Engineer: The target is a minor capsid protein from Lacticaseibacillus.

Target sequence: MAKDVRPIPMRALVDSIEVIEHQSATSTDNLGEPVRHRFERVLVQPVDKRQVTGGAGDSAQLQHIGNTLVFIDAINSVNVDGYSVKLGDKVEYGGVTRQVIQIDALKAWLPTPHHWEVWLQ

Starting nanobody, numbered sequentially along the chain: QVQLVESGGGLVQPGGSLRLSCAASGFTFSDYFMIWVRQAPGKGPEWIAYINKYGNTLRDDSTKGRFTISRDNAKNTLYLQMTSLKPEDTALYYCARGDESGGELEYRGPGTQVTVSS

Analyst: Every structure and outcome here is computed, and none is measured.

Engineer: Is binding gained or reduced with F33→Y in the binder's CDR1 and L58→F in its CDR2?

Analyst: Reduced, by prediction. One change adds a hydroxyl and the other an aromatic ring. Neither this candidate nor the starting design is placed reliably on the target, so contacts can't explain the result. The start remains the incumbent, our best so far.

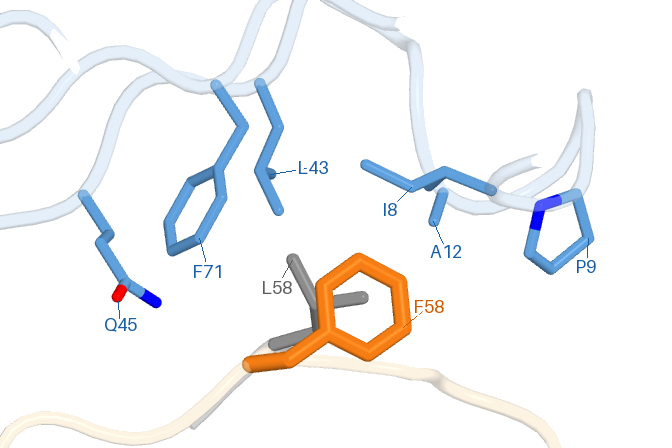
Binder L58→F near target I8, L43 and F71, with the old side chain gray, the new one orange and target residues blue. Only one of the repeated predictions is pictured each time, with dashes for its possible hydrogen bonds; some don't hold up in repeat predictions, and the text doesn't count them.

Engineer: Tell me whether N56→Y in CDR2 with G102→Y in CDR3 improves affinity.

Analyst: No, predicted affinity drops. Two small residues give way to large rings, but the binding mode stays uncertain, and I can't assign the loss to either.

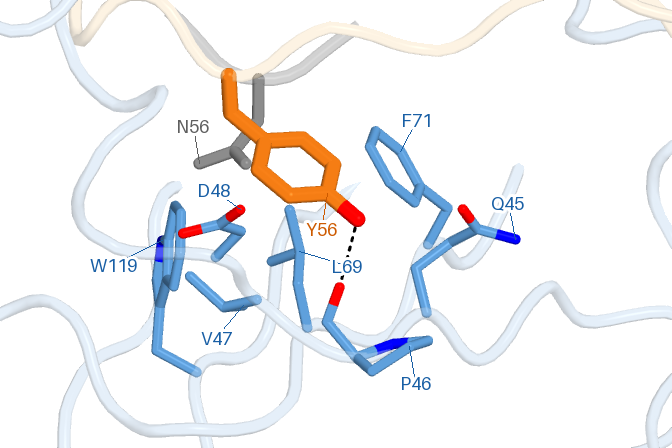
Binder N56→Y near target Q45, V47, D48 and L69.

Engineer: Is G98→Y with S101→W a gain-of-affinity pair?

Analyst: No, it reduces modelled affinity. CDR3 gains a lot of aromatic surface without the binder finding a dependable fit, so bulk alone seems insufficient.

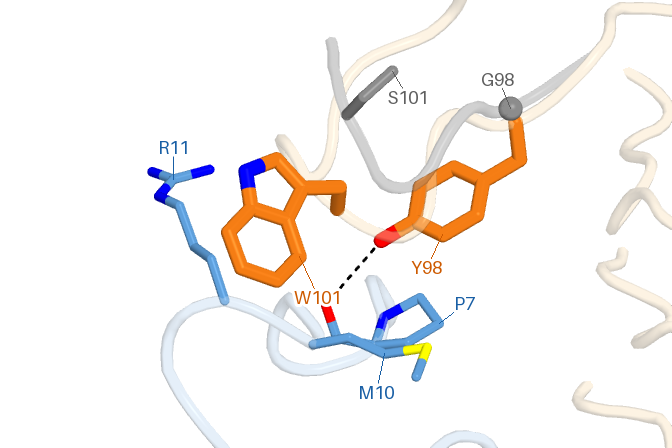
Binder G98→Y and S101→W with target P7, M10 and R11, the old binder overlaid on the new pose.

Engineer: Is the N52→D candidate worse at binding than the incumbent?

Analyst: Yes, it's predicted to be worse. This CDR2 side chain keeps its shape but trades a hydrogen-bond donor for a negative charge. Without a trustworthy pose, I can't say which matters.

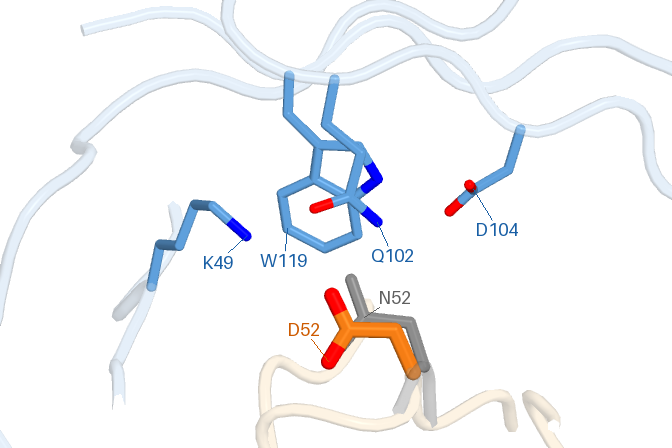
Binder N52→D with target K49, Q102, D104 and W119, the old binder overlaid on the new pose.

Engineer: Are F33→G, E100→K and L105→Y tolerated without loss of affinity?

Analyst: No, computed affinity is lost. CDR1 sheds a ring, while CDR3 gains one and has a charge reversed. The placement is still unresolved, and the effects can't be separated.

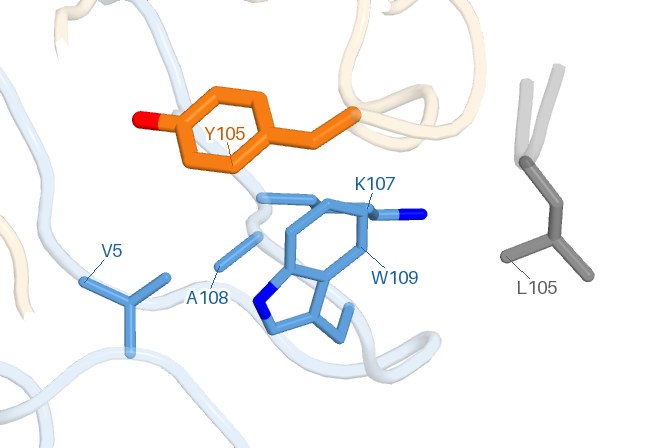
Binder L105→Y with target V5, K107, A108 and W109, the old binder overlaid on the new pose.

Engineer: Would you keep or drop F33→Q with K53→H?

Analyst: Drop it; predicted binding suffers. CDR1 gets a polar amide and CDR2 a mostly neutral histidine in place of lysine, but there are no reliable contacts to interpret.

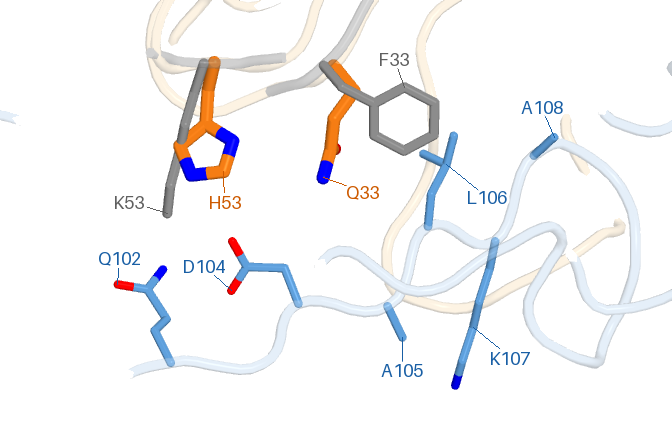
Binder F33→Q and K53→H near target Q102, D104 and L106.

Engineer: Is binding gained or reduced with F33→P and S101→M?

Analyst: Gained, in the prediction, and this becomes the incumbent. The binder now has a credible pose, in which its P33 grazes target L106 and its M101 brushes target K107 and A108. Such light contacts hardly explain the gain. Replacing phenylalanine may help the loops settle, but glycine and glutamine also replace it in losing candidates, and neither change here is tested alone.

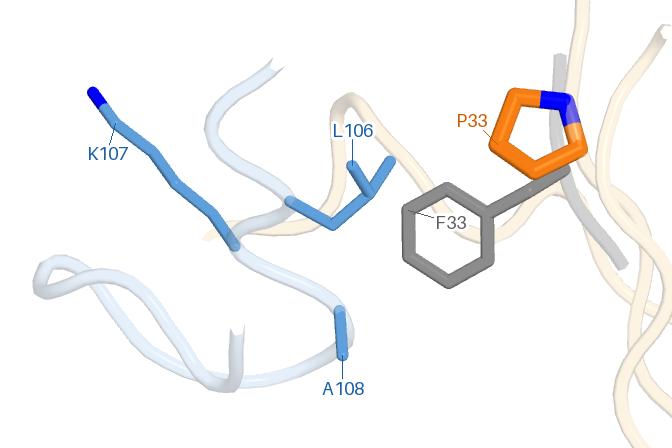
Binder F33→P near target L106, K107 and A108.

Engineer: Does combining P33→A, A96→I and G98→L improve affinity?

Analyst: Yes, predicted affinity improves greatly, and all three carry forward. Binder A33 skims target L106 just as proline does. In CDR3, A96 and G98 have no consistent partners, whereas I96 rests against target V5 and W109, and L98 nestles among target L106, K107, A108 and H114. Branched hydrophobic side chains plausibly fill space that the small ones leave empty, though the credit belongs to the set.

The pose also shifts. Target R6 gives up its salt bridge and packing with binder E46 and its hydrogen bond to the binder's W47 backbone. It now lies against binder P45 and bonds to that backbone, while binder W47 meets target P7.

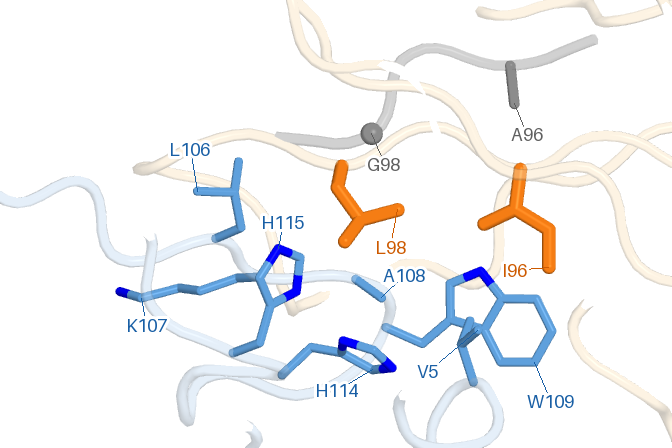
Binder A96→I and G98→L near target V5, L106, W109 and H114.

Engineer: Is E100→K alone a gain-of-affinity substitution?

Analyst: No, it sharply reduces computed affinity. Binder E100 in CDR3 sits against target D104, negative beside negative, and lysine turns that into a salt bridge. Yet elsewhere the binder's R59 backbone loses its hydrogen bond to target Q45. That may contribute, though it doesn't clearly explain so large a drop. An attractive local charge pair is no guarantee for the whole interface.

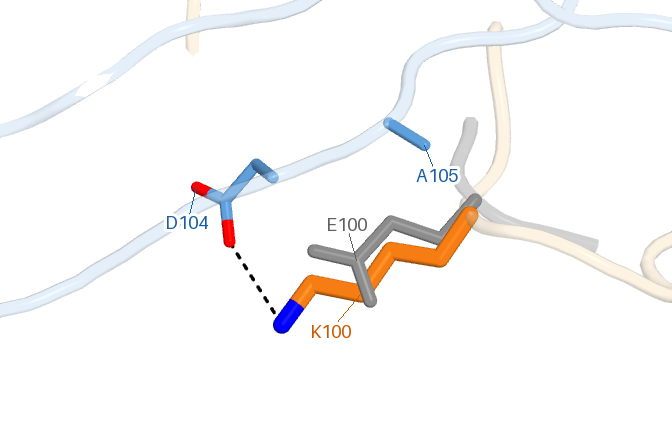
Binder E100→K near target D104 and A105.

Engineer: Is the T57→E candidate worse at binding than the incumbent?

Analyst: No, it's predicted to be better, and it takes over as incumbent. Either residue at this CDR2 position hydrogen-bonds to target Q45 through its backbone. The difference appears next door, where binder N56 now leans on target D48 and bonds to its backbone. I infer an indirect benefit, perhaps from how this stretch of CDR2 sits.

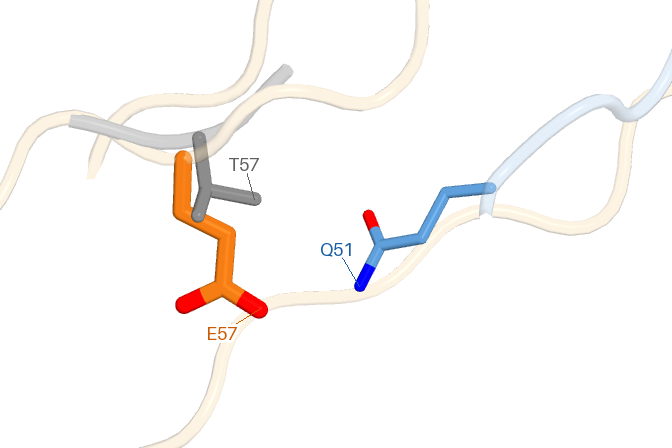
Binder T57→E near target Q51.

Engineer: Are I96→A, L98→D and E100→K tolerated together?

Analyst: No, much of the predicted affinity is lost, along with any dependable pose. Alanine shortens the side chain that reaches target V5 and W109, and aspartate puts a charge where leucine meets target L106 and A108. Both could be costly, but E100→K is damaging by itself, so the blame can't be divided.

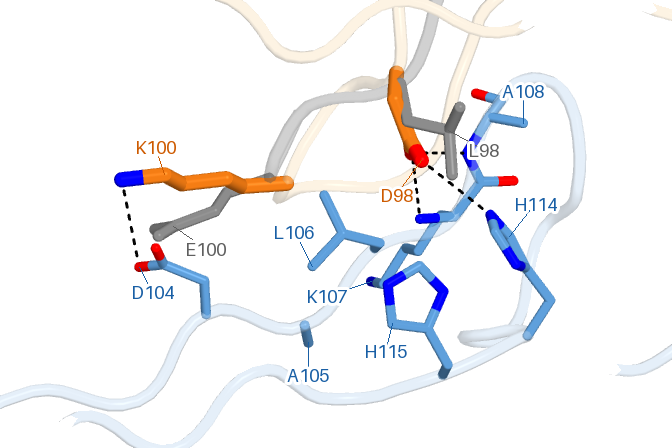
Binder L98→D and E100→K near target D104, L106, A108 and H114.

Engineer: Would you keep or drop D99→Y with G102→Q?

Analyst: Drop it; modelled binding suffers badly. Binder Y99 preserves the backbone-to-backbone bond with target K107 and adds packing there. Binder Q102 still brushes target K107 and P111, but lacks glycine's light contact with target A108 and L110. Binder G103 also loses its backbone bond with target A108, binder L98 leaves target H114, and binder W47 loses its backbone bond to target R11. The larger side chains may unseat CDR3.

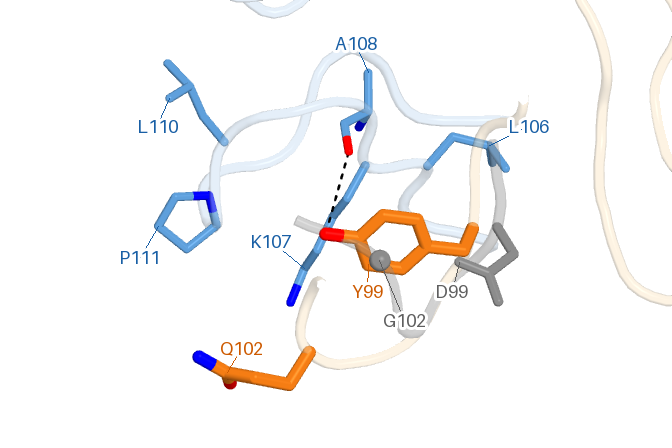
Binder D99→Y and G102→Q near target K107, A108, L110 and P111.

Engineer: Is binding gained or reduced with G55→T, L58→K and E100→K?

Analyst: Greatly reduced, by prediction. Binder T55 just reaches target Q51, where glycine has no regular partner, and binder K100 again pairs with target D104. Binder L58 covers a hydrophobic patch of target I8, L43 and F71, while K58 lies against target Q45 instead.

The pose moves, adding framework contacts with target V5 and W109 but breaking the hydrogen bonds from binder W47 to target R11 and binder Y50 to target H115. Lysine probably suits that patch poorly, although E100→K again confounds the reading.

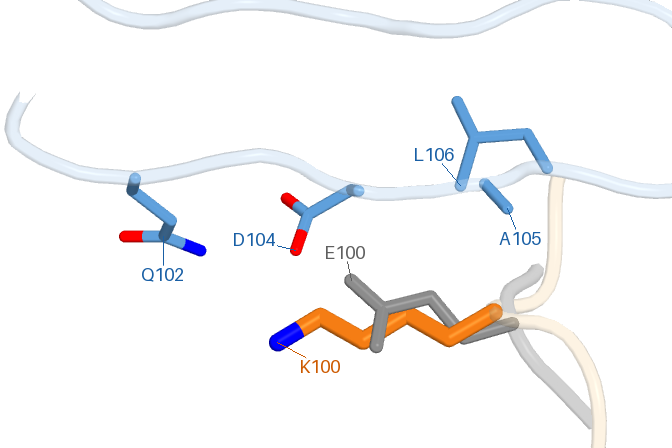
Binder E100→K near target Q102, D104 and L106.

Engineer: Tell me whether L58→P improves affinity.

Analyst: No, expected affinity drops. Proline retains target F71 but loses I8 and L43. New contacts elsewhere, including binder Y54 on target Q61, come with the loss of those same hydrogen bonds to target R11 and H115. This single change suggests that leucine's reach matters, though proline's rigid backbone may also play a part.

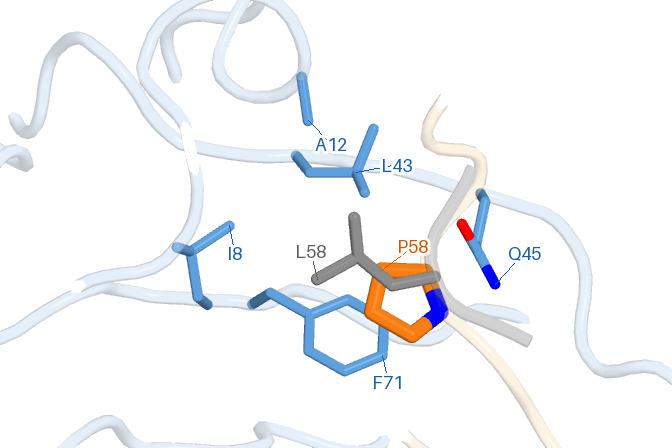
Binder L58→P near target I8, L43, Q45 and F71.

Engineer: Is E106→L a gain-of-affinity substitution?

Analyst: No, it cuts predicted affinity steeply. Binder E106 in CDR3 lies against target W109, and leucine keeps that contact while adding target A108. However, binder P45 stops packing against target R6, binder L98 parts from target H114, and binder W47 loses its bond to target R11. The extra local packing seems to come at the expense of the wider fit.

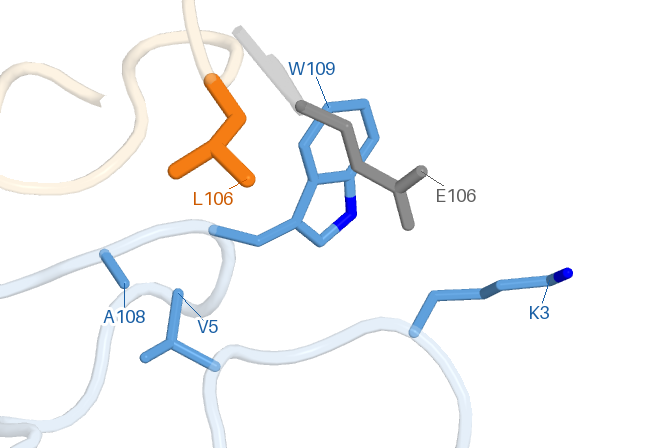
Binder E106→L near target K3, V5, A108 and W109.

Engineer: Is the candidate with N56→S, L58→G and G103→V worse than the incumbent?

Analyst: Yes, its computed binding is far worse, and its placement becomes uncertain. All three positions have roles in the incumbent: N56 bonds to target D48, L58 covers the hydrophobic patch, and G103 pairs backbones with target A108. Shortening the first two or restricting the third could each do harm.

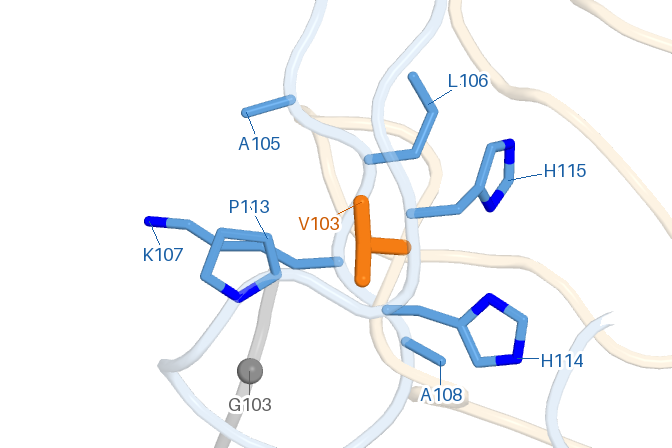
Binder G103→V with target L106, K107, A108 and H114, the candidate overlaid on the earlier pose.

Engineer: Is Y50→N tolerated without loss of affinity?

Analyst: No, the predicted loss is large, and no reliable pose remains. Binder Y50 in CDR2 presses against target F71, H115 and E117 and hydrogen-bonds to the latter two. Asparagine can form hydrogen bonds too, but probably lacks the reach and broad ring needed to do both jobs.

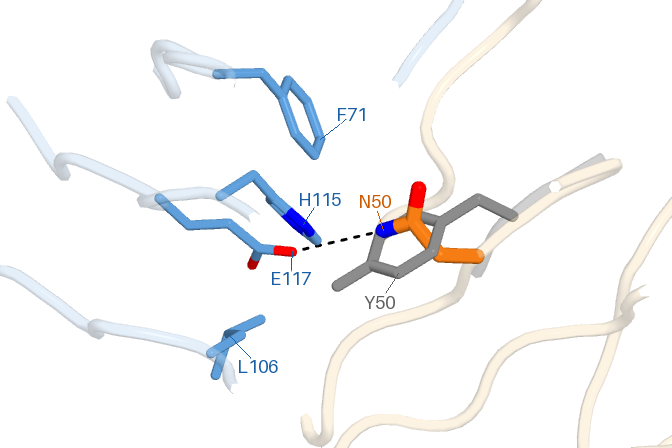
Binder Y50→N near target F71, L106, H115 and E117.

Engineer: Would you keep or drop G103→K?

Analyst: Drop it; predicted binding suffers severely. Glycine's backbone bond with target A108 gives way to a glancing contact with target K107. Binder L98 loses target K107 and H114, and binder Y107 loses its backbone bond to target W109, although binder Y54 picks up target Q61. The loop may need glycine's small size or flexibility, and a positive charge near target K107 may add to the cost.

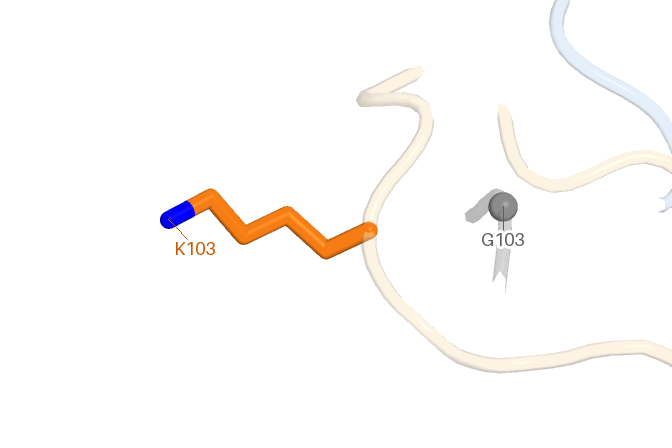
Binder G103→K, the old binder overlaid on the new pose, with no target residue near enough to draw.

Engineer: Which design ranks best overall?

Analyst: The one carrying F33→A, T57→E, A96→I, G98→L and S101→M. It is predicted to bind far better than the start, with a confidently modelled interface.

Its sequence: QVQLVESGGGLVQPGGSLRLSCAASGFTFSDYAMIWVRQAPGKGPEWIAYINKYGNELRDDSTKGRFTISRDNAKNTLYLQMTSLKPEDTALYYCIRLDEMGGELEYRGPGTQVTVSS

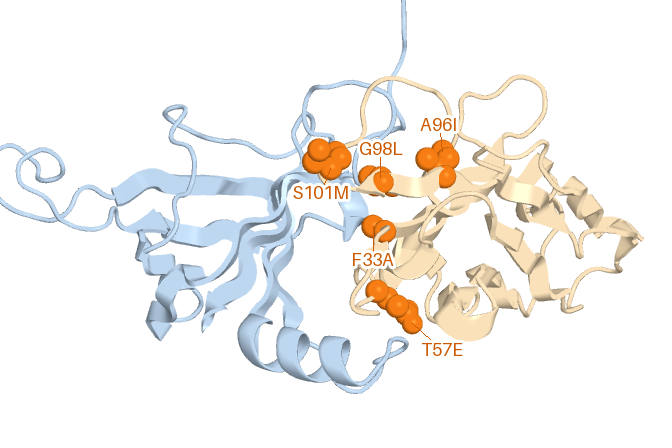
The whole final complex, with the target pale blue, the binder pale orange and side chains that differ from the start as orange spheres.

Engineer: What does this target want from a binder?

Analyst: In CDR3, the predictions favor branched hydrophobic residues: I96 against target V5 and W109, and L98 against target L106 through A108 and H114. Their gain comes jointly with A33 in CDR1. The loop also bonds to target K107 through W109 using the backbones of binder D99, G103, E104 and Y107, and glycine is preferred at binder position 103.

In CDR2, they favor tyrosine at 50, for packing and hydrogen bonds around target H115 and E117, and leucine at 58, for target I8, L43 and F71. Binder E57 appears to help indirectly. Binder N52 bonds to target E117, binder N56 to target D48, and binder Y54 lies against target L62, I65 and W119. Framework P45, W47, D60 and S62 hold the target's stretch from R6 to R11, though neither they nor Y54 are varied here.

The predictions argue against shrinking binder Y50 or L58, crowding the CDR3 turn around G103, and making E100→K or E106→L. Those two changes each add an appealing local contact, yet both lose contacts elsewhere and are predicted to bind far worse.